A nanobody against a viral GroES

The nanobody covers a patch of loop and short strands on the co-chaperonin GroES from an uncultured virus. This surface mixes glycines, small hydrophobic side chains and acidic residues, with the start of the chain nearby.

Target sequence: MQAINFYLIVEKIKSAPSVVGGLELTESQNKDVRYLKGKVVSVGSEVIGICEDDIVWYDKHAGNGIDIDNKLYKVIKNTDVVIVE

Starting nanobody: DVQLQASGGGSVQAGGSLRLSCVASQNISDFRSVGWYRQVPGSQRERVALIRGDIIRYAGSVEGRFTISRDNAKNSIYLQMNNLKPEDSAVYYCRAKGYGPYWGQGTQVTVSS

Numbering is sequential along each chain rather than by an antibody scheme, and every replacement is in the binder. All structures and binding changes here are computed, not measured. The starting design is the first lead.

What does p.Arg57Asn + p.Lys97Leu do? Arg57, in CDR2, hydrogen-bonds to the backbone of target Gly49, rests on Cys51 and forms a salt bridge with Asp54; Lys97, in CDR3, hydrogen-bonds to target Gln2. The pair is predicted to diminish binding greatly. No reliable pose emerges, perhaps because two charged contacts or hydrogen-bond donors are altered at once.

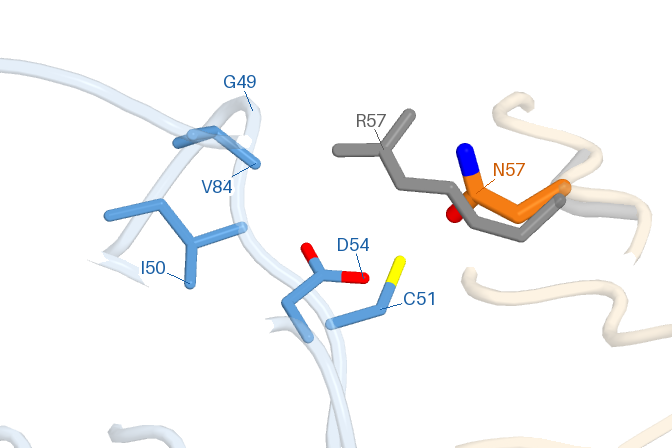
p.Arg57Asn overlaid on the lead's pose near target Gly49, Cys51 and Asp54, with the old side chain gray, the new one orange and target residues blue. Here and below, any dashes link polar atoms that lie close in one sampled model; the discussion ignores those that don't recur across predictions.

How about p.Gly98Thr + p.Tyr99Gln? In CDR3, Gly98 grazes target Gln2 and Tyr99 lies against it. Predicted binding is essentially unchanged. Both new residues only brush the target's first residues, suggesting that the aromatic ring contributes little.

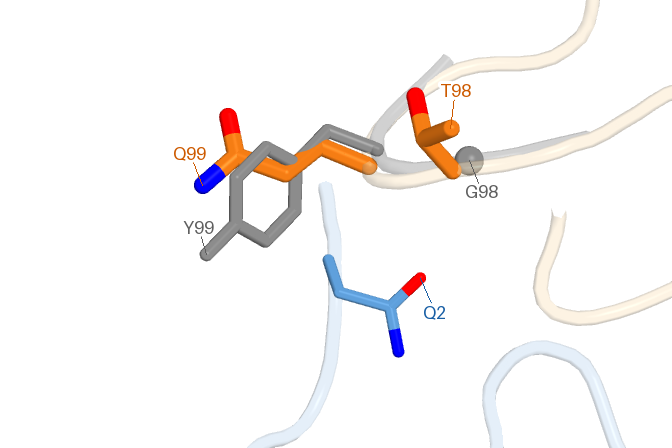
p.Gly98Thr + p.Tyr99Gln beside target Gln2.

What follows from p.Arg57Leu + p.Gly98Tyr? Arg57 holds target Gly49, Cys51 and Asp54, while Gly98 skims Gln2. This design is predicted to diminish binding sharply, and its placement is uncertain. Leucine can supply neither hydrogen bond nor charge, though the bulky tyrosine may also matter.

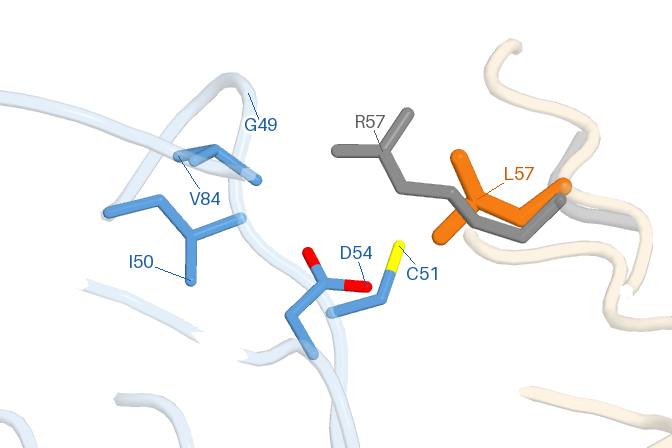
p.Arg57Leu overlaid on the lead's pose near target Gly49, Cys51 and Asp54.

Does p.Arg32Lys + p.Tyr99Gln make a difference? Arg32, in CDR1, leans on target Ser45, and Tyr99 on Gln2. Binding is predicted to stay about level. Both contacts fade to a light touch, so neither seems to bear much load.

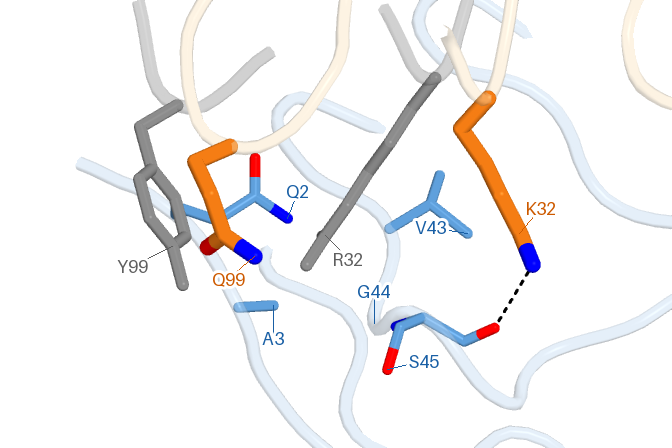
p.Arg32Lys + p.Tyr99Gln near target Gln2 and Ser45.

What of p.Ile55Lys + p.Arg57Gly? Ile55, in CDR2, sits against target Gly49 and Cys51, and Arg57 engages both as well as Asp54. The change is predicted to diminish binding severely, with no dependable pose. Glycine removes the salt-bridging side chain, and a lysine nearby apparently cannot substitute.

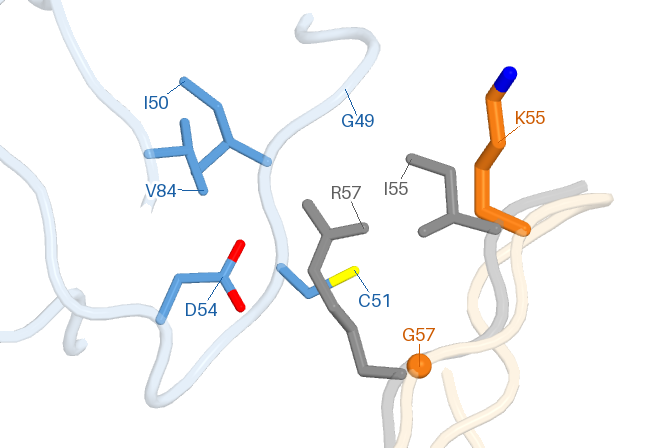
p.Ile55Lys + p.Arg57Gly overlaid on the lead's pose near target Gly49, Cys51 and Asp54.

Where does p.Arg32Gln + p.Ile55Tyr take us? Arg32 touches target Ser45, and Ile55 touches Gly49 and Cys51. Together they are predicted to boost binding, and this design becomes the current lead. Gln32 hydrogen-bonds to the backbone of target Val43, while Tyr55 covers Ile48 and Gly49. A flat ring plausibly suits the exposed backbone at a glycine, but either replacement could be responsible.

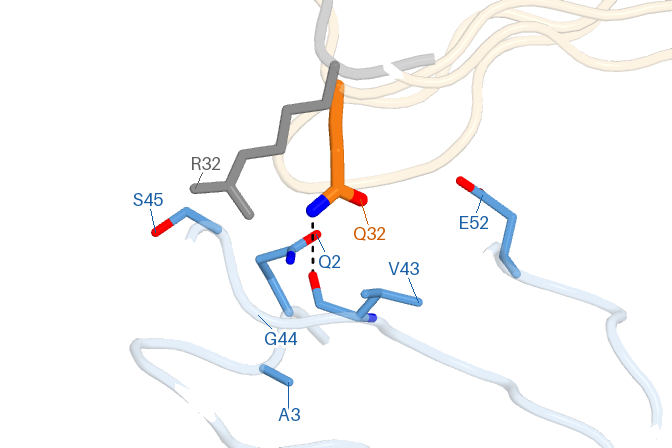
p.Arg32Gln near target Val43, Gly44 and Ser45.

What happens with p.Lys97Asn + p.Tyr99Gln? In the current lead, Lys97 hydrogen-bonds to target Gln2 and lies against Glu52; Tyr99 rests on Gln2. The pair is predicted to boost binding and is carried forward. Asn97 hydrogen-bonds to target Glu52, and Gln99 just brushes Gln2. Binder Arg52 gains a salt bridge to Glu52 but loses its bond to target Val47, while Gln32 shifts from target Val43 to Ser45. Rearrangement around the glutamate may explain the gain, although neither replacement is tested alone.

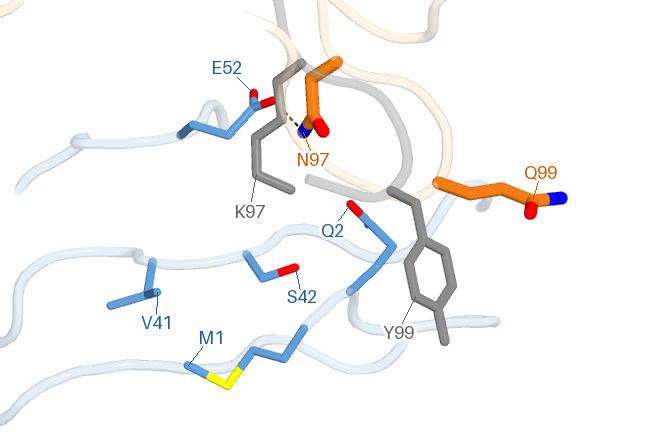
p.Lys97Asn + p.Tyr99Gln near target Gln2 and Glu52.

How does p.Arg52Lys + p.Arg57Lys fare? Arg52, in CDR2, lies on target Val43 and Cys51, bonds to the Gly44 backbone and pairs with Glu52; Arg57 spans target Gly49, Cys51 and Asp54. Despite the conserved charges, this is predicted to diminish binding greatly, leaving no trustworthy pose. Arginine's broad guanidinium group probably bridges partners that lysine's single amine cannot.

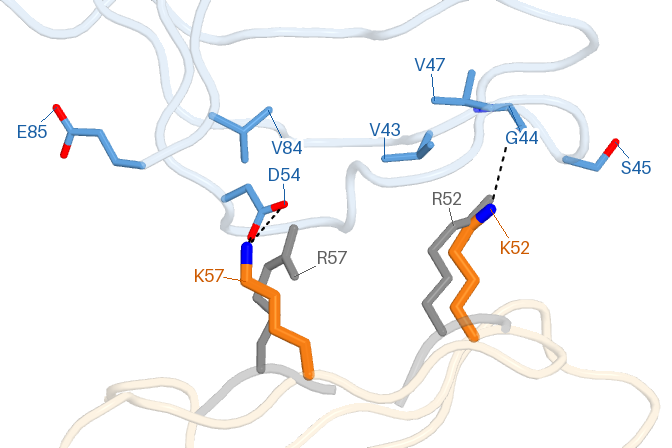
p.Arg52Lys + p.Arg57Lys near target Val43, Gly44 and Asp54.

And p.Asn97Asp + p.Gly98Arg? Asn97 hydrogen-bonds to target Glu52, and Gly98 grazes Gln2. The prediction is for little change in binding. Asp97 puts a negative charge near Glu52 and Arg98 finds no lasting partner, but a new bond from the binder's Gly100 backbone to target Gln2 may compensate.

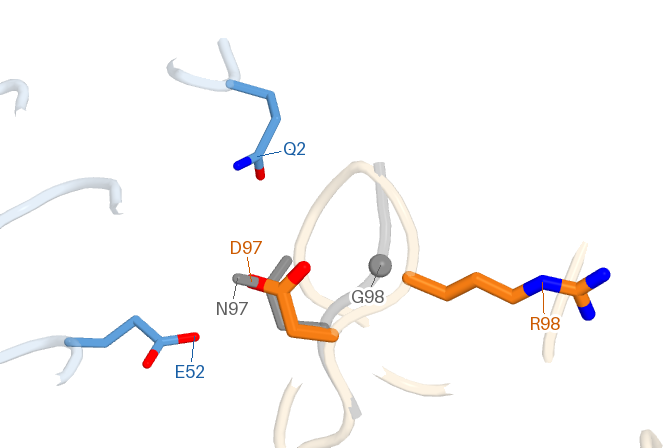
p.Asn97Asp + p.Gly98Arg near target Gln2 and Glu52.

What comes of p.Tyr55Leu + p.Arg57Lys? Tyr55 covers target Ile48 and Gly49, and Arg57 ties Gly49 to Cys51 and Asp54. These replacements are predicted to diminish binding. Leu55 touches Gly49 and Cys51 but misses Ile48. Lys57 keeps the salt bridge without the backbone bond, and Arg52 loses its bridge to target Glu52. Any of these losses could contribute.

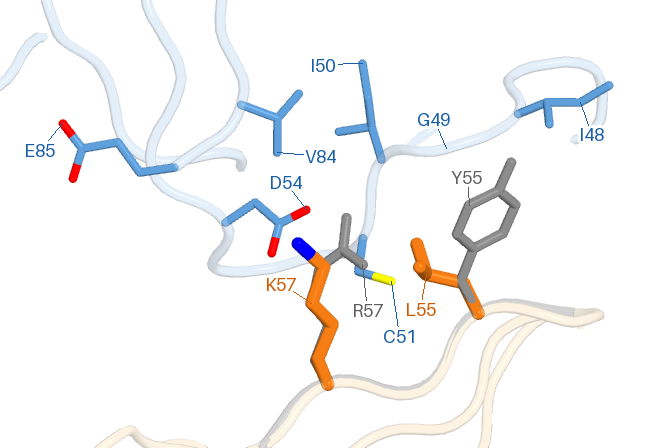
p.Tyr55Leu + p.Arg57Lys near target Ile48, Gly49, Cys51 and Asp54.

What about p.Arg52Lys + p.Arg57Tyr? These arginines pair with target Glu52 and Asp54 respectively, and each bonds to the loop's backbone. The design is predicted to diminish binding steeply and cannot be placed with confidence. Tyrosine lacks the charge, and lysine probably reproduces only part of arginine's bonding.

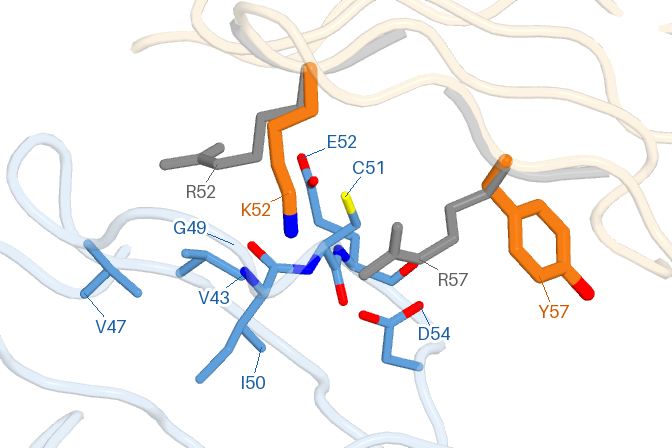
p.Arg52Lys + p.Arg57Tyr overlaid on the lead's pose near target Cys51, Glu52 and Asp54.

How does the interface respond to p.Tyr55Gly + p.Gly100Asn? Tyr55 lies over target Ile48 and Gly49, while Gly100, in CDR3, hardly reaches Gln2. The combination is predicted to diminish binding. Neither new residue keeps a steady contact, and Arg52's salt bridge disappears. Uncovering the target loop is a likely cost.

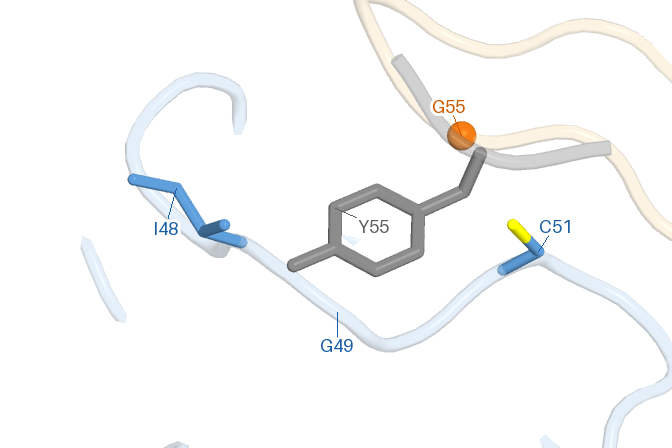
p.Tyr55Gly near target Ile48, Gly49 and Cys51.

What is the effect of p.Arg52Tyr + p.Tyr55Phe? Arg52 contacts target Val43, Gly44, Cys51 and Glu52; Tyr55 contacts Ile48 and Gly49. They are predicted to diminish binding markedly. Tyr52 still lies on Val43 and Cys51 but makes neither the backbone bond nor the salt bridge, and Phe55 slides from Ile48 toward Cys51. Packing alone seems insufficient at position 52.

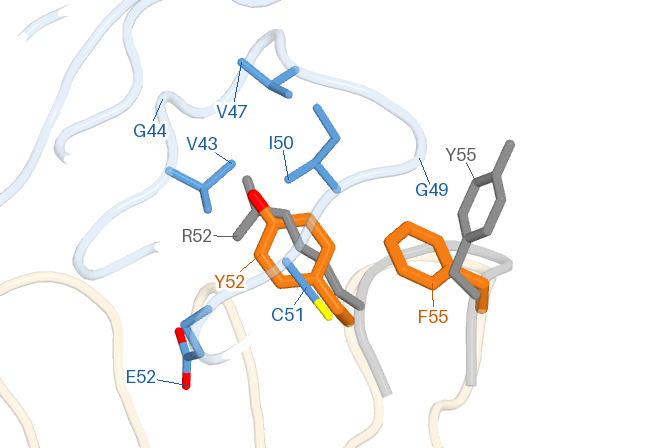
p.Arg52Tyr + p.Tyr55Phe near target Val43, Gly49, Cys51 and Glu52.

What would p.Ser33Asn + p.Arg95Gln do? Ser33, in CDR1, hydrogen-bonds to target Glu52, and Arg95, in CDR3, forms a salt bridge with it. This pairing is predicted to diminish binding greatly. Asn33 retains a hydrogen bond, but Gln95 has no steady contact and Asn97 lets go of Glu52. Removing a positive charge beside an acidic patch is a plausible cause.

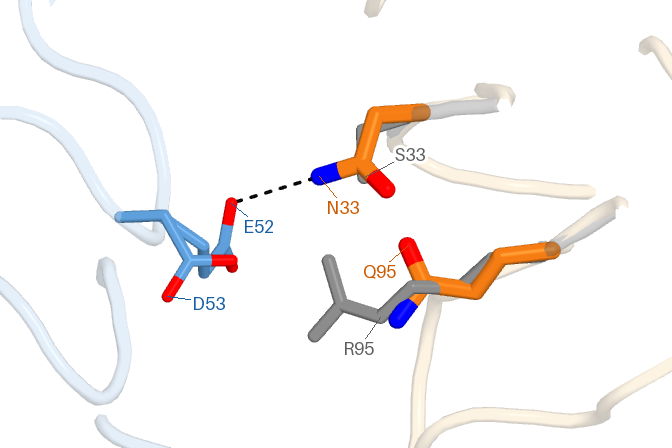
p.Ser33Asn + p.Arg95Gln near target Glu52 and Asp53.

How do we judge p.Leu50Tyr + p.Gln99Thr? Leu50, in CDR2, rests on target Cys51, and Gln99 skims Gln2. The design is predicted to diminish binding heavily. Yet Tyr50 keeps Cys51 and adds hydrogen bonds to the backbone and side chain of target Glu52, while Thr99 stays peripheral. Arg52 loses its bridge to that glutamate, so the larger ring may disturb a better arrangement.

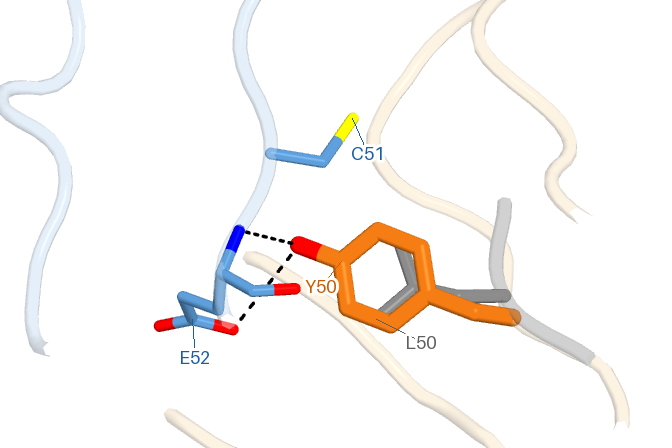
p.Leu50Tyr near target Cys51 and Glu52.

Where does p.Arg52Tyr + p.Gln99Ser leave us? Arg52 packs on target Val43 and Cys51 and bonds to Gly44 and Glu52; Gln99 lightly touches Gln2. These too are predicted to diminish binding sharply. Tyr52 again retains only the packing, Ser99 has no stable partner, and Leu50 leaves target Cys51. The repeated pattern points toward arginine's polar contacts.

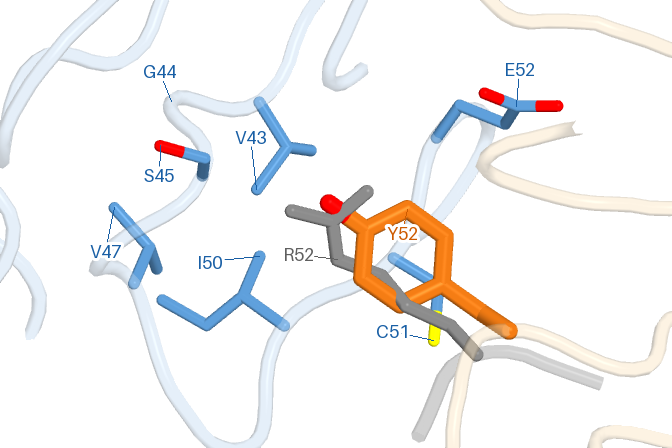
p.Arg52Tyr near target Val43, Gly44, Cys51 and Glu52.

What results from p.Arg57Lys + p.Gln99Gly? Arg57 grips target Gly49, Cys51 and Asp54, and Gln99 grazes Gln2. The pair is predicted to diminish binding by a wide margin. Lys57 again keeps Asp54 but misses the Gly49 backbone, and Arg52 again loses its salt bridge. Gly99 still grazes Gln2, so suspicion falls on the lysine, though glycine could loosen CDR3.

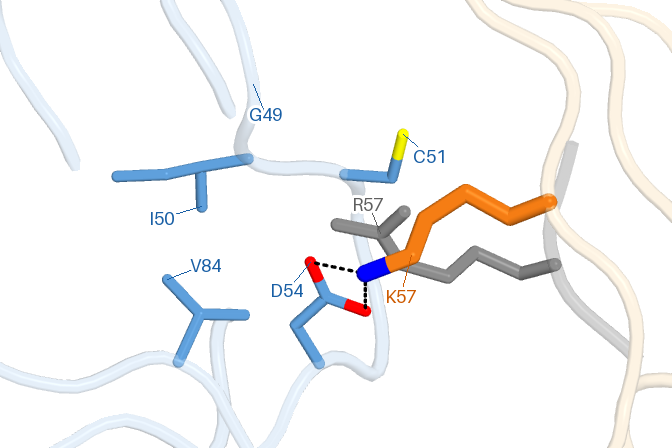
p.Arg57Lys near target Gly49, Cys51 and Asp54.

What do we get from p.Gly98Thr + p.Pro101Asp? In CDR3, Gly98 scarcely meets target Gln2, and Pro101 has no regular contact. This design is predicted to boost binding and becomes the current lead. Thr98 has no steady partner, and Asp101 sits near the like-charged target Glu52, so their own contacts do not explain the gain. The effect may be indirect: the Gly100 backbone bonds to target Gln2, Arg95 switches its salt bridge from target Glu52 to Asp53, and Arg52 packs against Glu52 as Asn97 releases it.

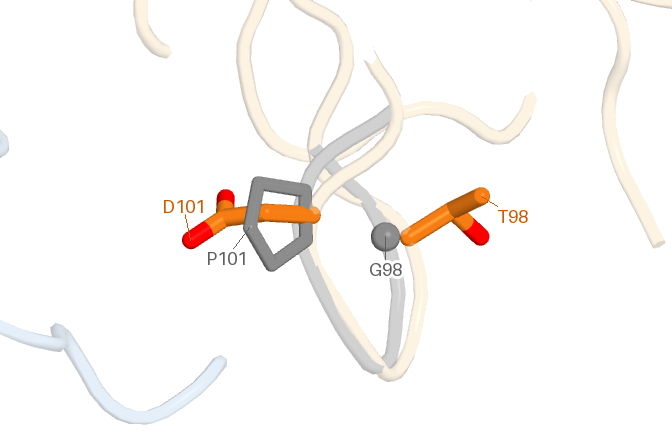
p.Gly98Thr + p.Pro101Asp, with no target residue near enough to be drawn.

What does p.Ser33Asn + p.Arg57Lys bring? Ser33 hydrogen-bonds to target Glu52, and Arg57 holds Gly49, Cys51 and Asp54. The replacements are predicted to diminish binding greatly, and no convincing pose forms. Both have appeared in other designs with lower predicted binding, so the blame cannot be divided.

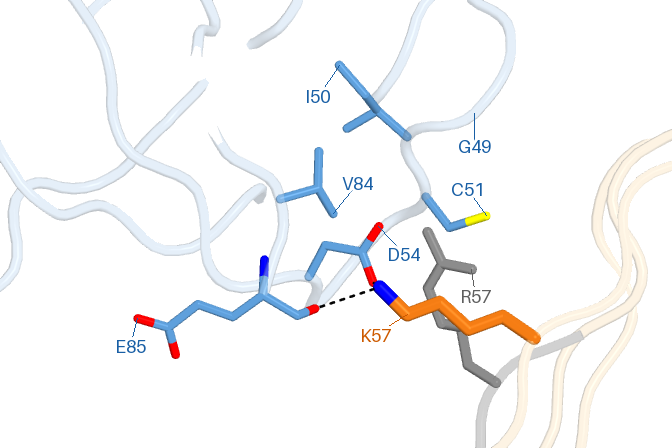
p.Arg57Lys near target Gly49, Cys51 and Asp54.

The best design overall carries p.Arg32Gln + p.Ile55Tyr + p.Lys97Asn + p.Gly98Thr + p.Tyr99Gln + p.Pro101Asp. Its interface is modelled with confidence, and its predicted binding is far stronger than the starting nanobody's.

Final sequence: DVQLQASGGGSVQAGGSLRLSCVASQNISDFQSVGWYRQVPGSQRERVALIRGDYIRYAGSVEGRFTISRDNAKNSIYLQMNNLKPEDSAVYYCRANTQGDYWGQGTQVTVSS

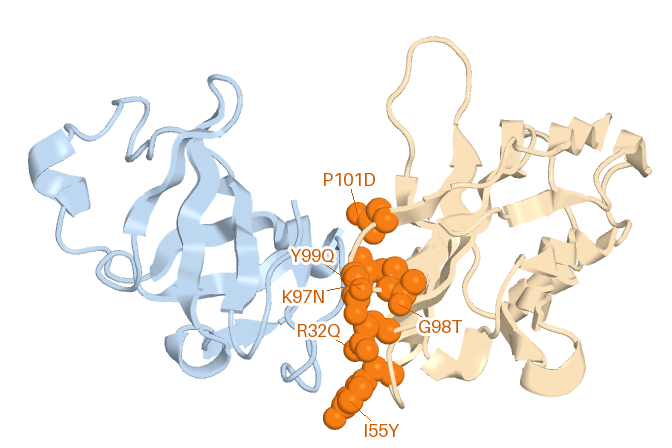
The final complex, with the target pale blue, the binder pale orange and side chains that differ from the start as orange spheres.

The predictions favor a binder that meets the target's Glu52, Asp53 and Asp54 with arginines while also hydrogen-bonding to the loop backbone before them. Binder Arg52 and Arg57 do both jobs, and Arg95 adds a salt bridge. Framework Tyr37 and Arg47 also engage these acids, though neither is varied. Around this core, the predictions favor tyrosine at binder position 55 over target Ile48 and Gly49, leucine at 50 against Cys51, and serine at 33 beside Glu52. Neutral amides suit 32 and 97, while 98 and 99 accept several side chains.

They disfavor replacing Arg52 or Arg57, even with lysine, as well as neutralizing Arg95, enlarging Leu50 or stripping the ring from position 55. Because every design changes two residues together, these preferences are inferences about positions, and actual binding remains untested.